# Substitutions in a minibinder for the Ner DNA-binding domain

The target was the Ner winged helix-turn-helix DNA-binding domain-containing protein.

Target sequence: MNEKSASKKASPKDWHRADIVAAVRKAGWSLRKLAKHHGYACATQLTVALDRPWPKGERLIAEAIGTDAQTIWPSRYADKDTTGSNKRNCQQGNRKAA

Starting binder: SLRIRVFPLIVEEDGEYKNVIVFMDEDNNLLLLVEEPDGKFRLYPAEEPMKEAILNYFDVFERALKENGYSDEIIEAFREAFEEFKAQQ

Structure prediction before any mutation:
Amino acid sequence: MNEKSASKKASPKDWHRADIVAAVRKAGWSLRKLAKHHGYACATQLTVALDRPWPKGERLIAEAIGTDAQTIWPSRYADKDTTGSNKRNCQQGNRKAA
Amino acid sequence: SLRIRVFPLIVEEDGEYKNVIVFMDEDNNLLLLVEEPDGKFRLYPAEEPMKEAILNYFDVFERALKENGYSDEIIEAFREAFEEFKAQQ
Repeated sequence: MNEKSASKKASPKDWHRADIVAAVRKAGWSLRKLAKHHGYACATQLTVALDRPWPKGERLIAEAIGTDAQTIWPSRYADKDTTGSNKRNCQQGNRKAA
Repeated sequence: SLRIRVFPLIVEEDGEYKNVIVFMDEDNNLLLLVEEPDGKFRLYPAEEPMKEAILNYFDVFERALKENGYSDEIIEAFREAFEEFKAQQ
């Protein structure tokens, strides 16, 4: 793999769409197969989650990969407050200069 | 009240590009308006709330297209897709 991964266009922490598609493929799916598996008449339905927040599609993709949607798109779940052990304020925090 | 945001999306499949118009409500439920290869559009609600919304509040969606500058041709295609979708319910 090129050392320049695909993440440079996404939000700083979100996976790049190319990496998401690759992970889906490595898990034995394609987004089209996954959409059909979940009963969507439109085979391109799940591709929408790559470009914009859509909680249901995000969960289906993350499930297929074997991880959480918050892992793939942390920027979309920032208000969810999953309470990391380092406390959320580390990210925004002037309290914890790094 | 129902608020609908609209944005375009281009999806690539098998070396071909599909035009998709995405409608999204305040809860991020989706409705897709997808241009099929024959030039016709079809509607695909992704969640039950959005299916209910399009069936009960079509005029809100049509207005959202107009407010976002879509041509009369696209709006007519949307109306035709809605009638076909409704007939299959």

Every structure and binding outcome described here was predicted by computation, not measured.

1. The Phe7Glu/Glu47Asp variant's predicted affinity rose sharply over the starting binder's. On the first strand, Phe7 had packed against target Arg52, whereas Glu7 formed a salt bridge with it, plausibly a better match for its positive charge. The shorter Asp47, in a loop, kept the hydrogen bond and packing with target Trp54 but lost Lys56. Binder Glu12 and Glu13 gained hydrogen bonds to target Arg17 and Thr44, respectively, while binder Leu9 and Val11 lost some packing. Both substitutions were carried forward in the new parent.

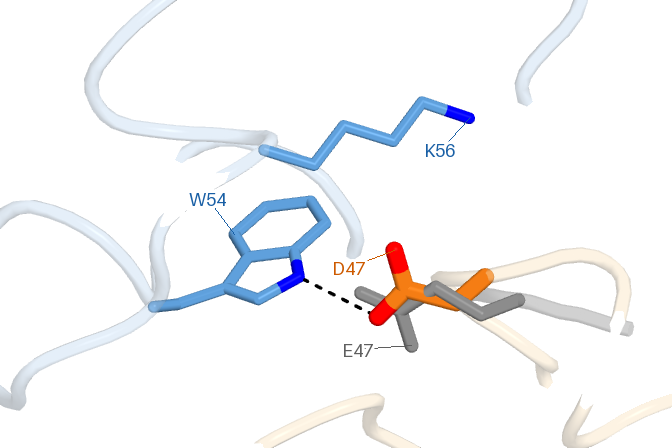
Glu47Asp beside target Trp54 and Lys56, with the old side chain gray, the new one orange and target residues blue. Only one of the repeated predictions is pictured each time, with dashes for its possible hydrogen bonds; a bond that most other predictions lack is treated as absent in the text.

2. For Leu30Asn with Pro45His, the prediction was much weaker binding than the parent's. Leu30, on the third strand, had packed against target Arg52 and Trp54; the polar Asn30 reached only Trp54. His45 preserved the backbone hydrogen bond to target Gln45. Lost hydrophobic packing at position 30 may explain the drop, although neither substitution was tested alone. The parent was retained.

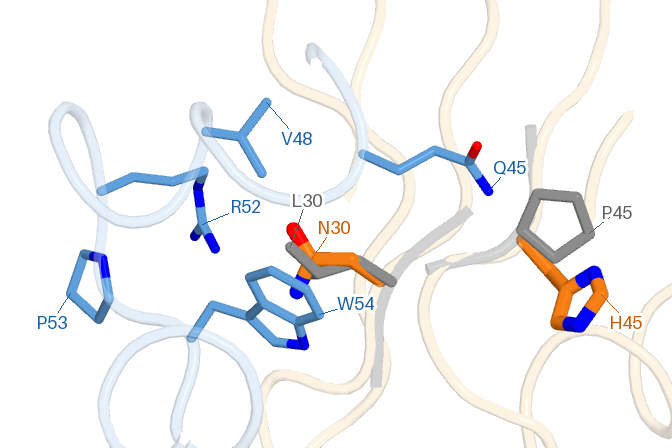
Leu30Asn and Pro45His with target Gln45, Val48, Arg52, Pro53 and Trp54.

3. The modeled complex suggested that Glu13Ser with Leu32Tyr greatly loosened binding. Glu13 had hydrogen-bonded to target Thr44, and Leu32 had packed against target Thr44 and Val48. Neither replacement held a steady contact, and the binder shifted. Serine may have been too short and tyrosine too bulky, and both were dropped.

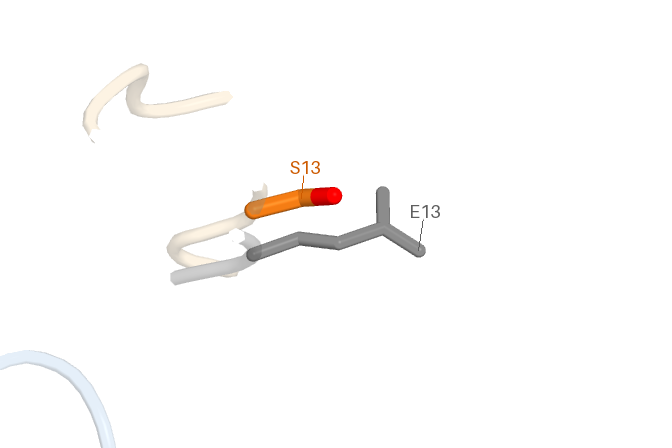
Glu13Ser, with the old binder overlaid on the new pose and no target residue near enough to draw.

4. The Glu7Tyr/Tyr17Pro variant was compared with the parent, and its predicted binding was far worse. Tyr7 packed against target Arg52 but could not form a salt bridge. Binder position 17 made no steady contact either way, though proline can disrupt a strand such as this one. The pose moved, the hydrogen bonds from binder Glu12 and Glu13 disappeared, and the parent stayed.

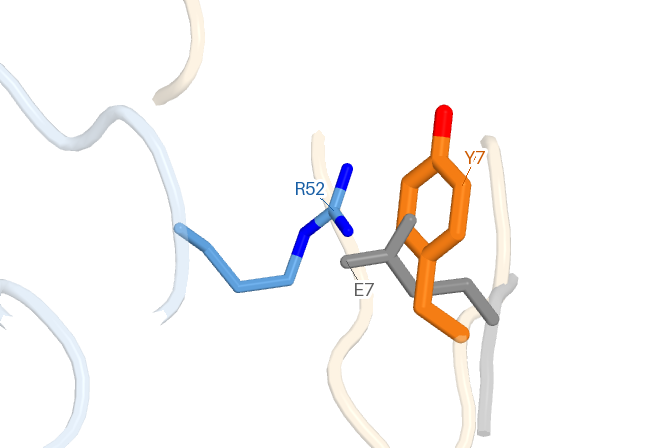
Glu7Tyr beside target Arg52.

5. The Glu7Tyr/Tyr44Ser variant's predicted affinity fell steeply. Tyr7 again traded the salt bridge for packing. On the fourth strand, Tyr44 had covered target Ala41, Cys42 and Gln45, whereas the small Ser44 offered only a hydrogen bond to Gln45. Binder Glu12 and Glu13 again lost their hydrogen bonds, though Glu13 paired with target Arg32. Losing either the charge or the aromatic surface could have been costly, and neither substitution was kept.

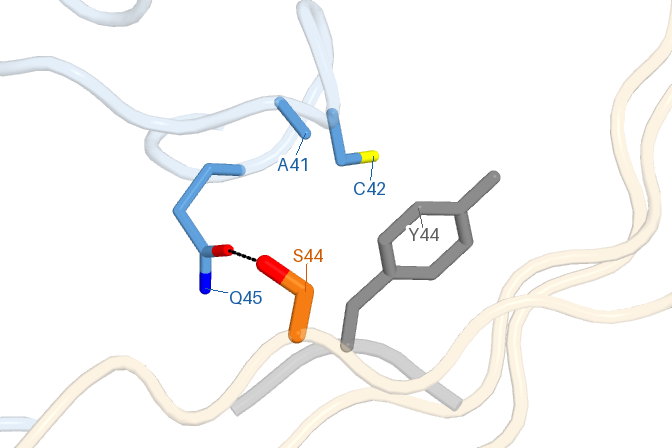
Tyr44Ser with target Ala41, Cys42 and Gln45.

6. For Asp27Asn with Ala46Val, binding was predicted to be far weaker than the parent's. Both sat in loops: Asp27 had only grazed target Pro55, while Ala46 had packed against target Trp54 and made a backbone hydrogen bond to Tyr40. The variant could not be placed reliably on the target and was discarded. Crowding by the branched valine is one untested explanation.

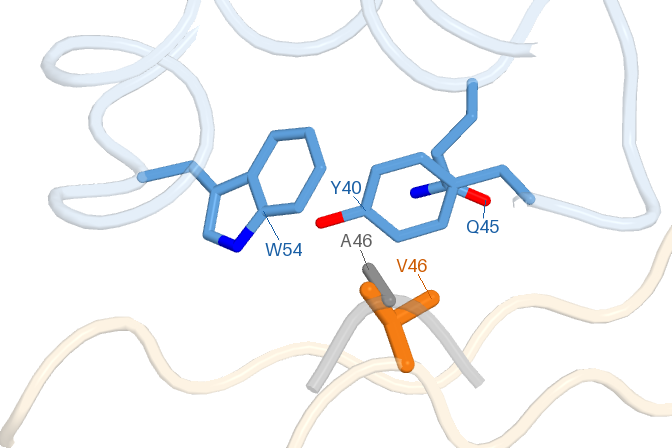
Ala46Val with target Tyr40, Gln45 and Trp54.

7. Modeling suggested that Ile10Arg with Glu13Asp tightened binding. Position 10 only brushed target Asp51 before and after. Asp13 gave up glutamate's hydrogen bonds to target Thr44 but still packed against it, and formed a salt bridge with target Arg32. Binder Leu9 and Val11 regained packing on target Val48 and Thr47, respectively, although other contacts lapsed and binder Arg5 came near the like-charged target Arg52. The new charge pair may have helped, but it was not isolated. This variant became the parent.

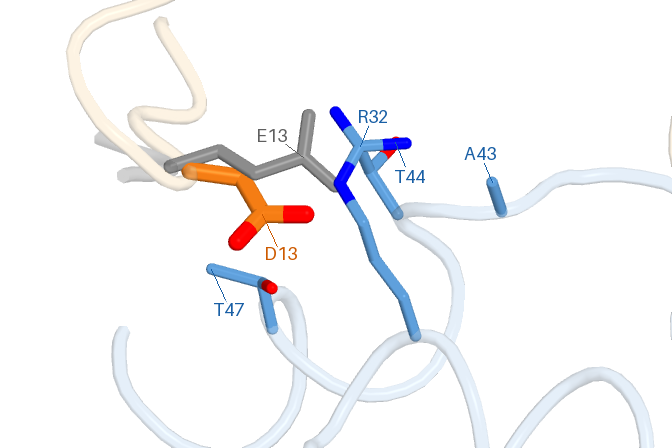
Glu13Asp with target Arg32, Ala43, Thr44 and Thr47.

8. Against this parent, the Val22Leu/Leu32Ile variant's predicted binding was worse. On the second strand, the longer Leu22 packed against target Val48 and Arg52, which valine had scarcely reached. Ile32 kept target Gln45 but lost Val48, and binder Leu30 exchanged Arg52 for Val48. Side-chain shape evidently could matter even when the patch stayed hydrophobic. Both substitutions were dropped.

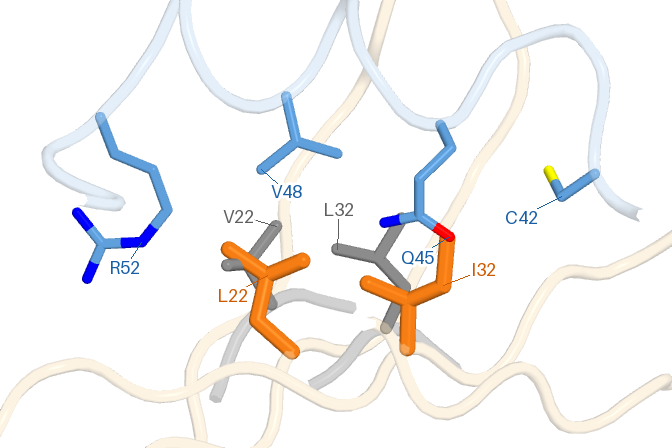
Leu32Ile and Val22Leu with target Cys42, Gln45, Val48 and Arg52.

9. The Asp27Tyr/Leu30Asp variant's predicted affinity decreased greatly. Tyr27 made no steady contact. Asp30 formed a salt bridge with target Arg52 and still touched Trp54, but the binder shifted, and its Ala46 and Asp47 lost their hydrogen bonds to target Tyr40 and Trp54. A charge seemed a poor exchange for leucine's nonpolar surface here, even with a partner available. The parent stayed.

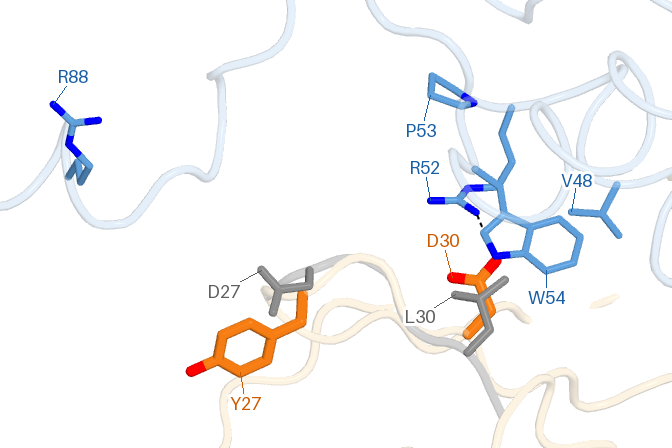
Leu30Asp and Asp27Tyr with target Val48, Arg52, Pro53, Trp54 and Arg88.

10. For Leu9Gln with Leu30Gln, the computed result was much weaker binding. Gln9 kept leucine's packing against target Val48 and Asp51 and added hydrogen bonds to Asp51 and Arg52. Gln30 hydrogen-bonded to the backbone of target Pro53 and kept Trp54, but it and binder Met24 lost packing on Arg52. Polar groups give up water on binding, so the new bonds may not have repaid that cost. Both leucines were retained.

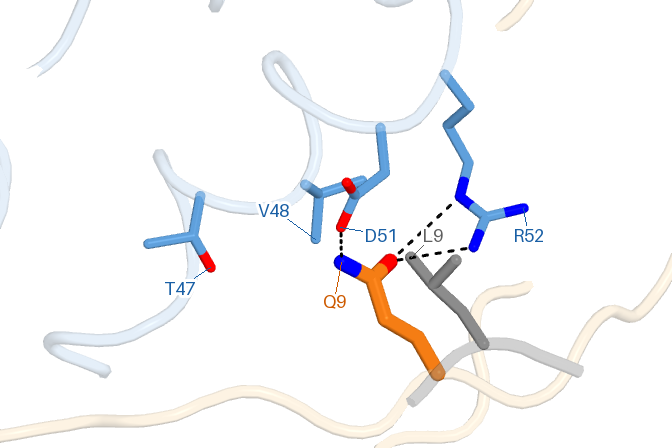
Leu9Gln with target Thr47, Val48, Asp51 and Arg52.

11. The model suggested that Glu12Gln with Asp27Gln left binding about the same. Gln12 lost the backbone hydrogen bond to target Arg17, only skimming it and Thr47, while position 27 remained at the fringe of target Pro55. Neither acidic group appeared essential. The parent was unchanged.

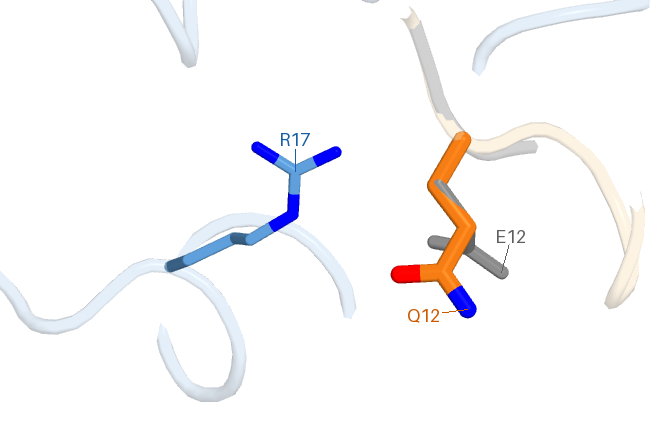
Glu12Gln beside target Arg17.

12. The Leu32Glu/Asp47Gln variant was predicted to bind far worse than the parent. Leu32 had packed against target Gln45 and Val48; Asp47 had hydrogen-bonded to target Trp54 and packed against it and Lys56. No dependable pose emerged, so new contacts could not be read. Placing a charge against the nonpolar Val48 was a plausible liability, as was removing one near Lys56. Neither substitution was kept.

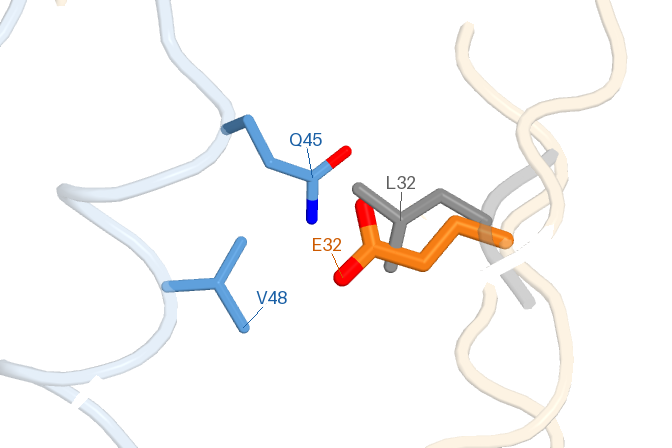
Leu32Glu, with the variant overlaid on the parent's pose, beside target Gln45 and Val48.

13. The Ser1Ala/Glu26Arg variant's predicted affinity decreased. Neither loop position made a steady target contact before or after. Binder Asp13 exchanged its salt bridge with target Arg32 for a hydrogen bond to Thr44, and binder Tyr44 and Pro45 gained contacts with target Gln45. These indirect changes did not clearly explain the result. The parent stayed.

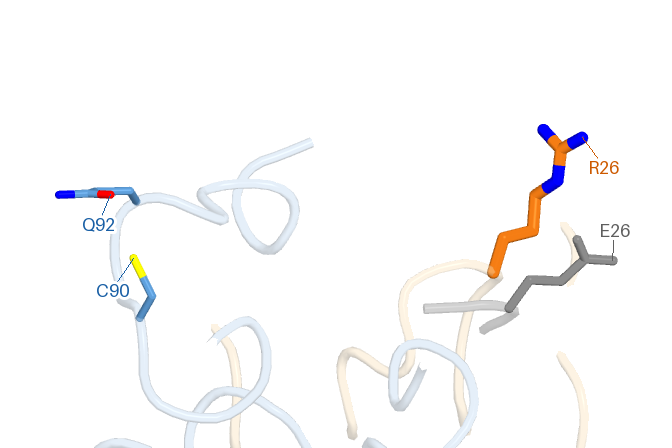
Glu26Arg with target Cys90 and Gln92.

14. For Arg3Ile with Glu7Asp, predicted binding was roughly unchanged. Position 3 remained without a steady contact, and the shorter Asp7 lost the salt bridge to target Arg52. A negative charge nearby may have sufficed, or removing Arg3 may have offset a loss. The parent was retained.

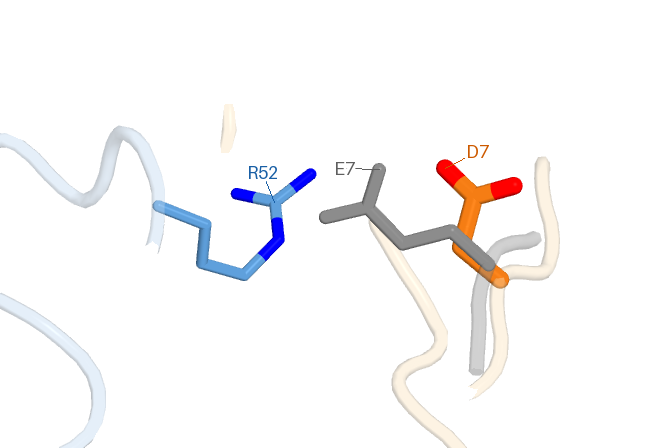
Glu7Asp beside target Arg52.

15. The modeled complex suggested that Glu7Asp with Asn28Glu loosened binding considerably. This time Asp7 did form the salt bridge. On the third strand, Asn28 had hydrogen-bonded to target Arg52 and packed against Pro53 and Pro55; Glu28 kept only Pro55. Binder Leu9 also lost target Val48. Because Asp7 had been tolerated in the previous variant, Asn28Glu was the likelier cause. The variant was discarded.

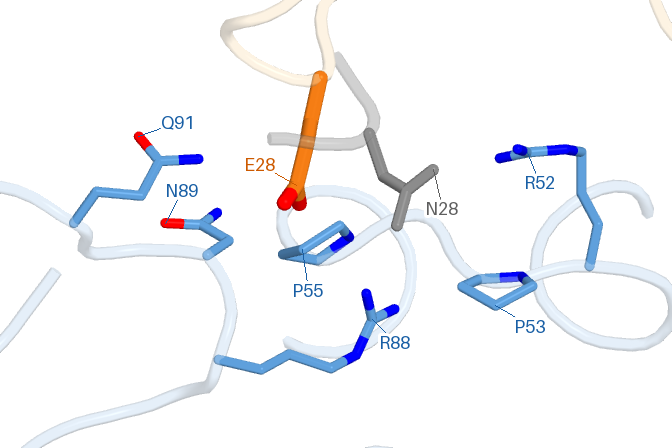
Asn28Glu with target Arg52, Pro53, Pro55, Arg88, Asn89 and Gln91.

16. The Glu7Met/Pro45Met variant's predicted binding was far worse than the parent's. Met7, like phenylalanine and tyrosine before it, packed against target Arg52 without complementing its charge. Met45 made only glancing contact with target Tyr40 and Gln45, much as proline had with Tyr40. The result again fitted a preference for an acid at position 7, although losing proline's rigidity may have contributed. The parent stayed.

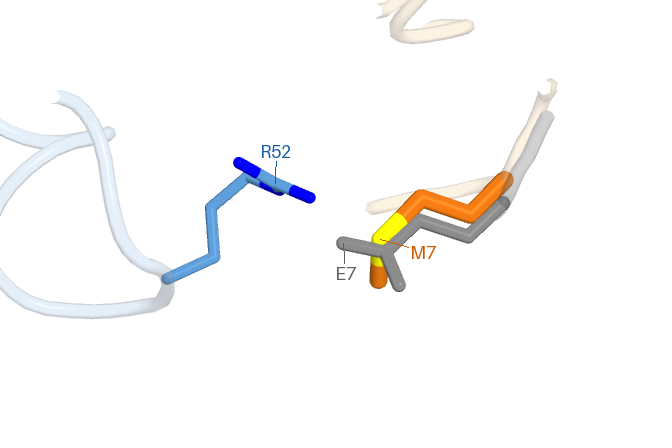
Glu7Met beside target Arg52.

The best design overall was variant 7, which carried Phe7Glu, Ile10Arg, Glu13Asp and Glu47Asp. It was predicted to bind far better than the starting binder, with a confidently modeled interface.

Final binder: SLRIRVEPLRVEDDGEYKNVIVFMDEDNNLLLLVEEPDGKFRLYPADEPMKEAILNYFDVFERALKENGYSDEIIEAFREAFEEFKAQQ

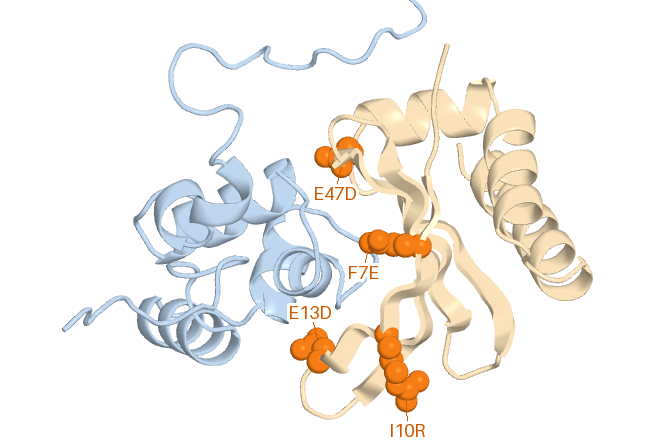
The final complex, with the target pale blue, the binder pale orange and side chains that differ from the start as orange spheres.

Because substitutions came in pairs, preferences at single positions remain inferences. The predictions favored acidic binder residues facing the target's arginines: Glu7 toward Arg52, and Asp13 and Asp14 toward Arg32. They favored leucines at binder positions 9, 30 and 32, covering the target surface around Val48, Arg52 and Trp54. Around these, the best design held Asn28 against target Arg52, Pro53 and Pro55, the aromatic Tyr44 over target Ala41 and Cys42, and the small Ala46 and acidic Asp47 against target Trp54.

The predictions argued against uncharged side chains at binder position 7, glutamate at 28, reshaping Leu32, shrinking Tyr44 or enlarging Ala46. They also consistently disfavored variants with polar replacements for the three leucines, even when those added hydrogen bonds or a salt bridge.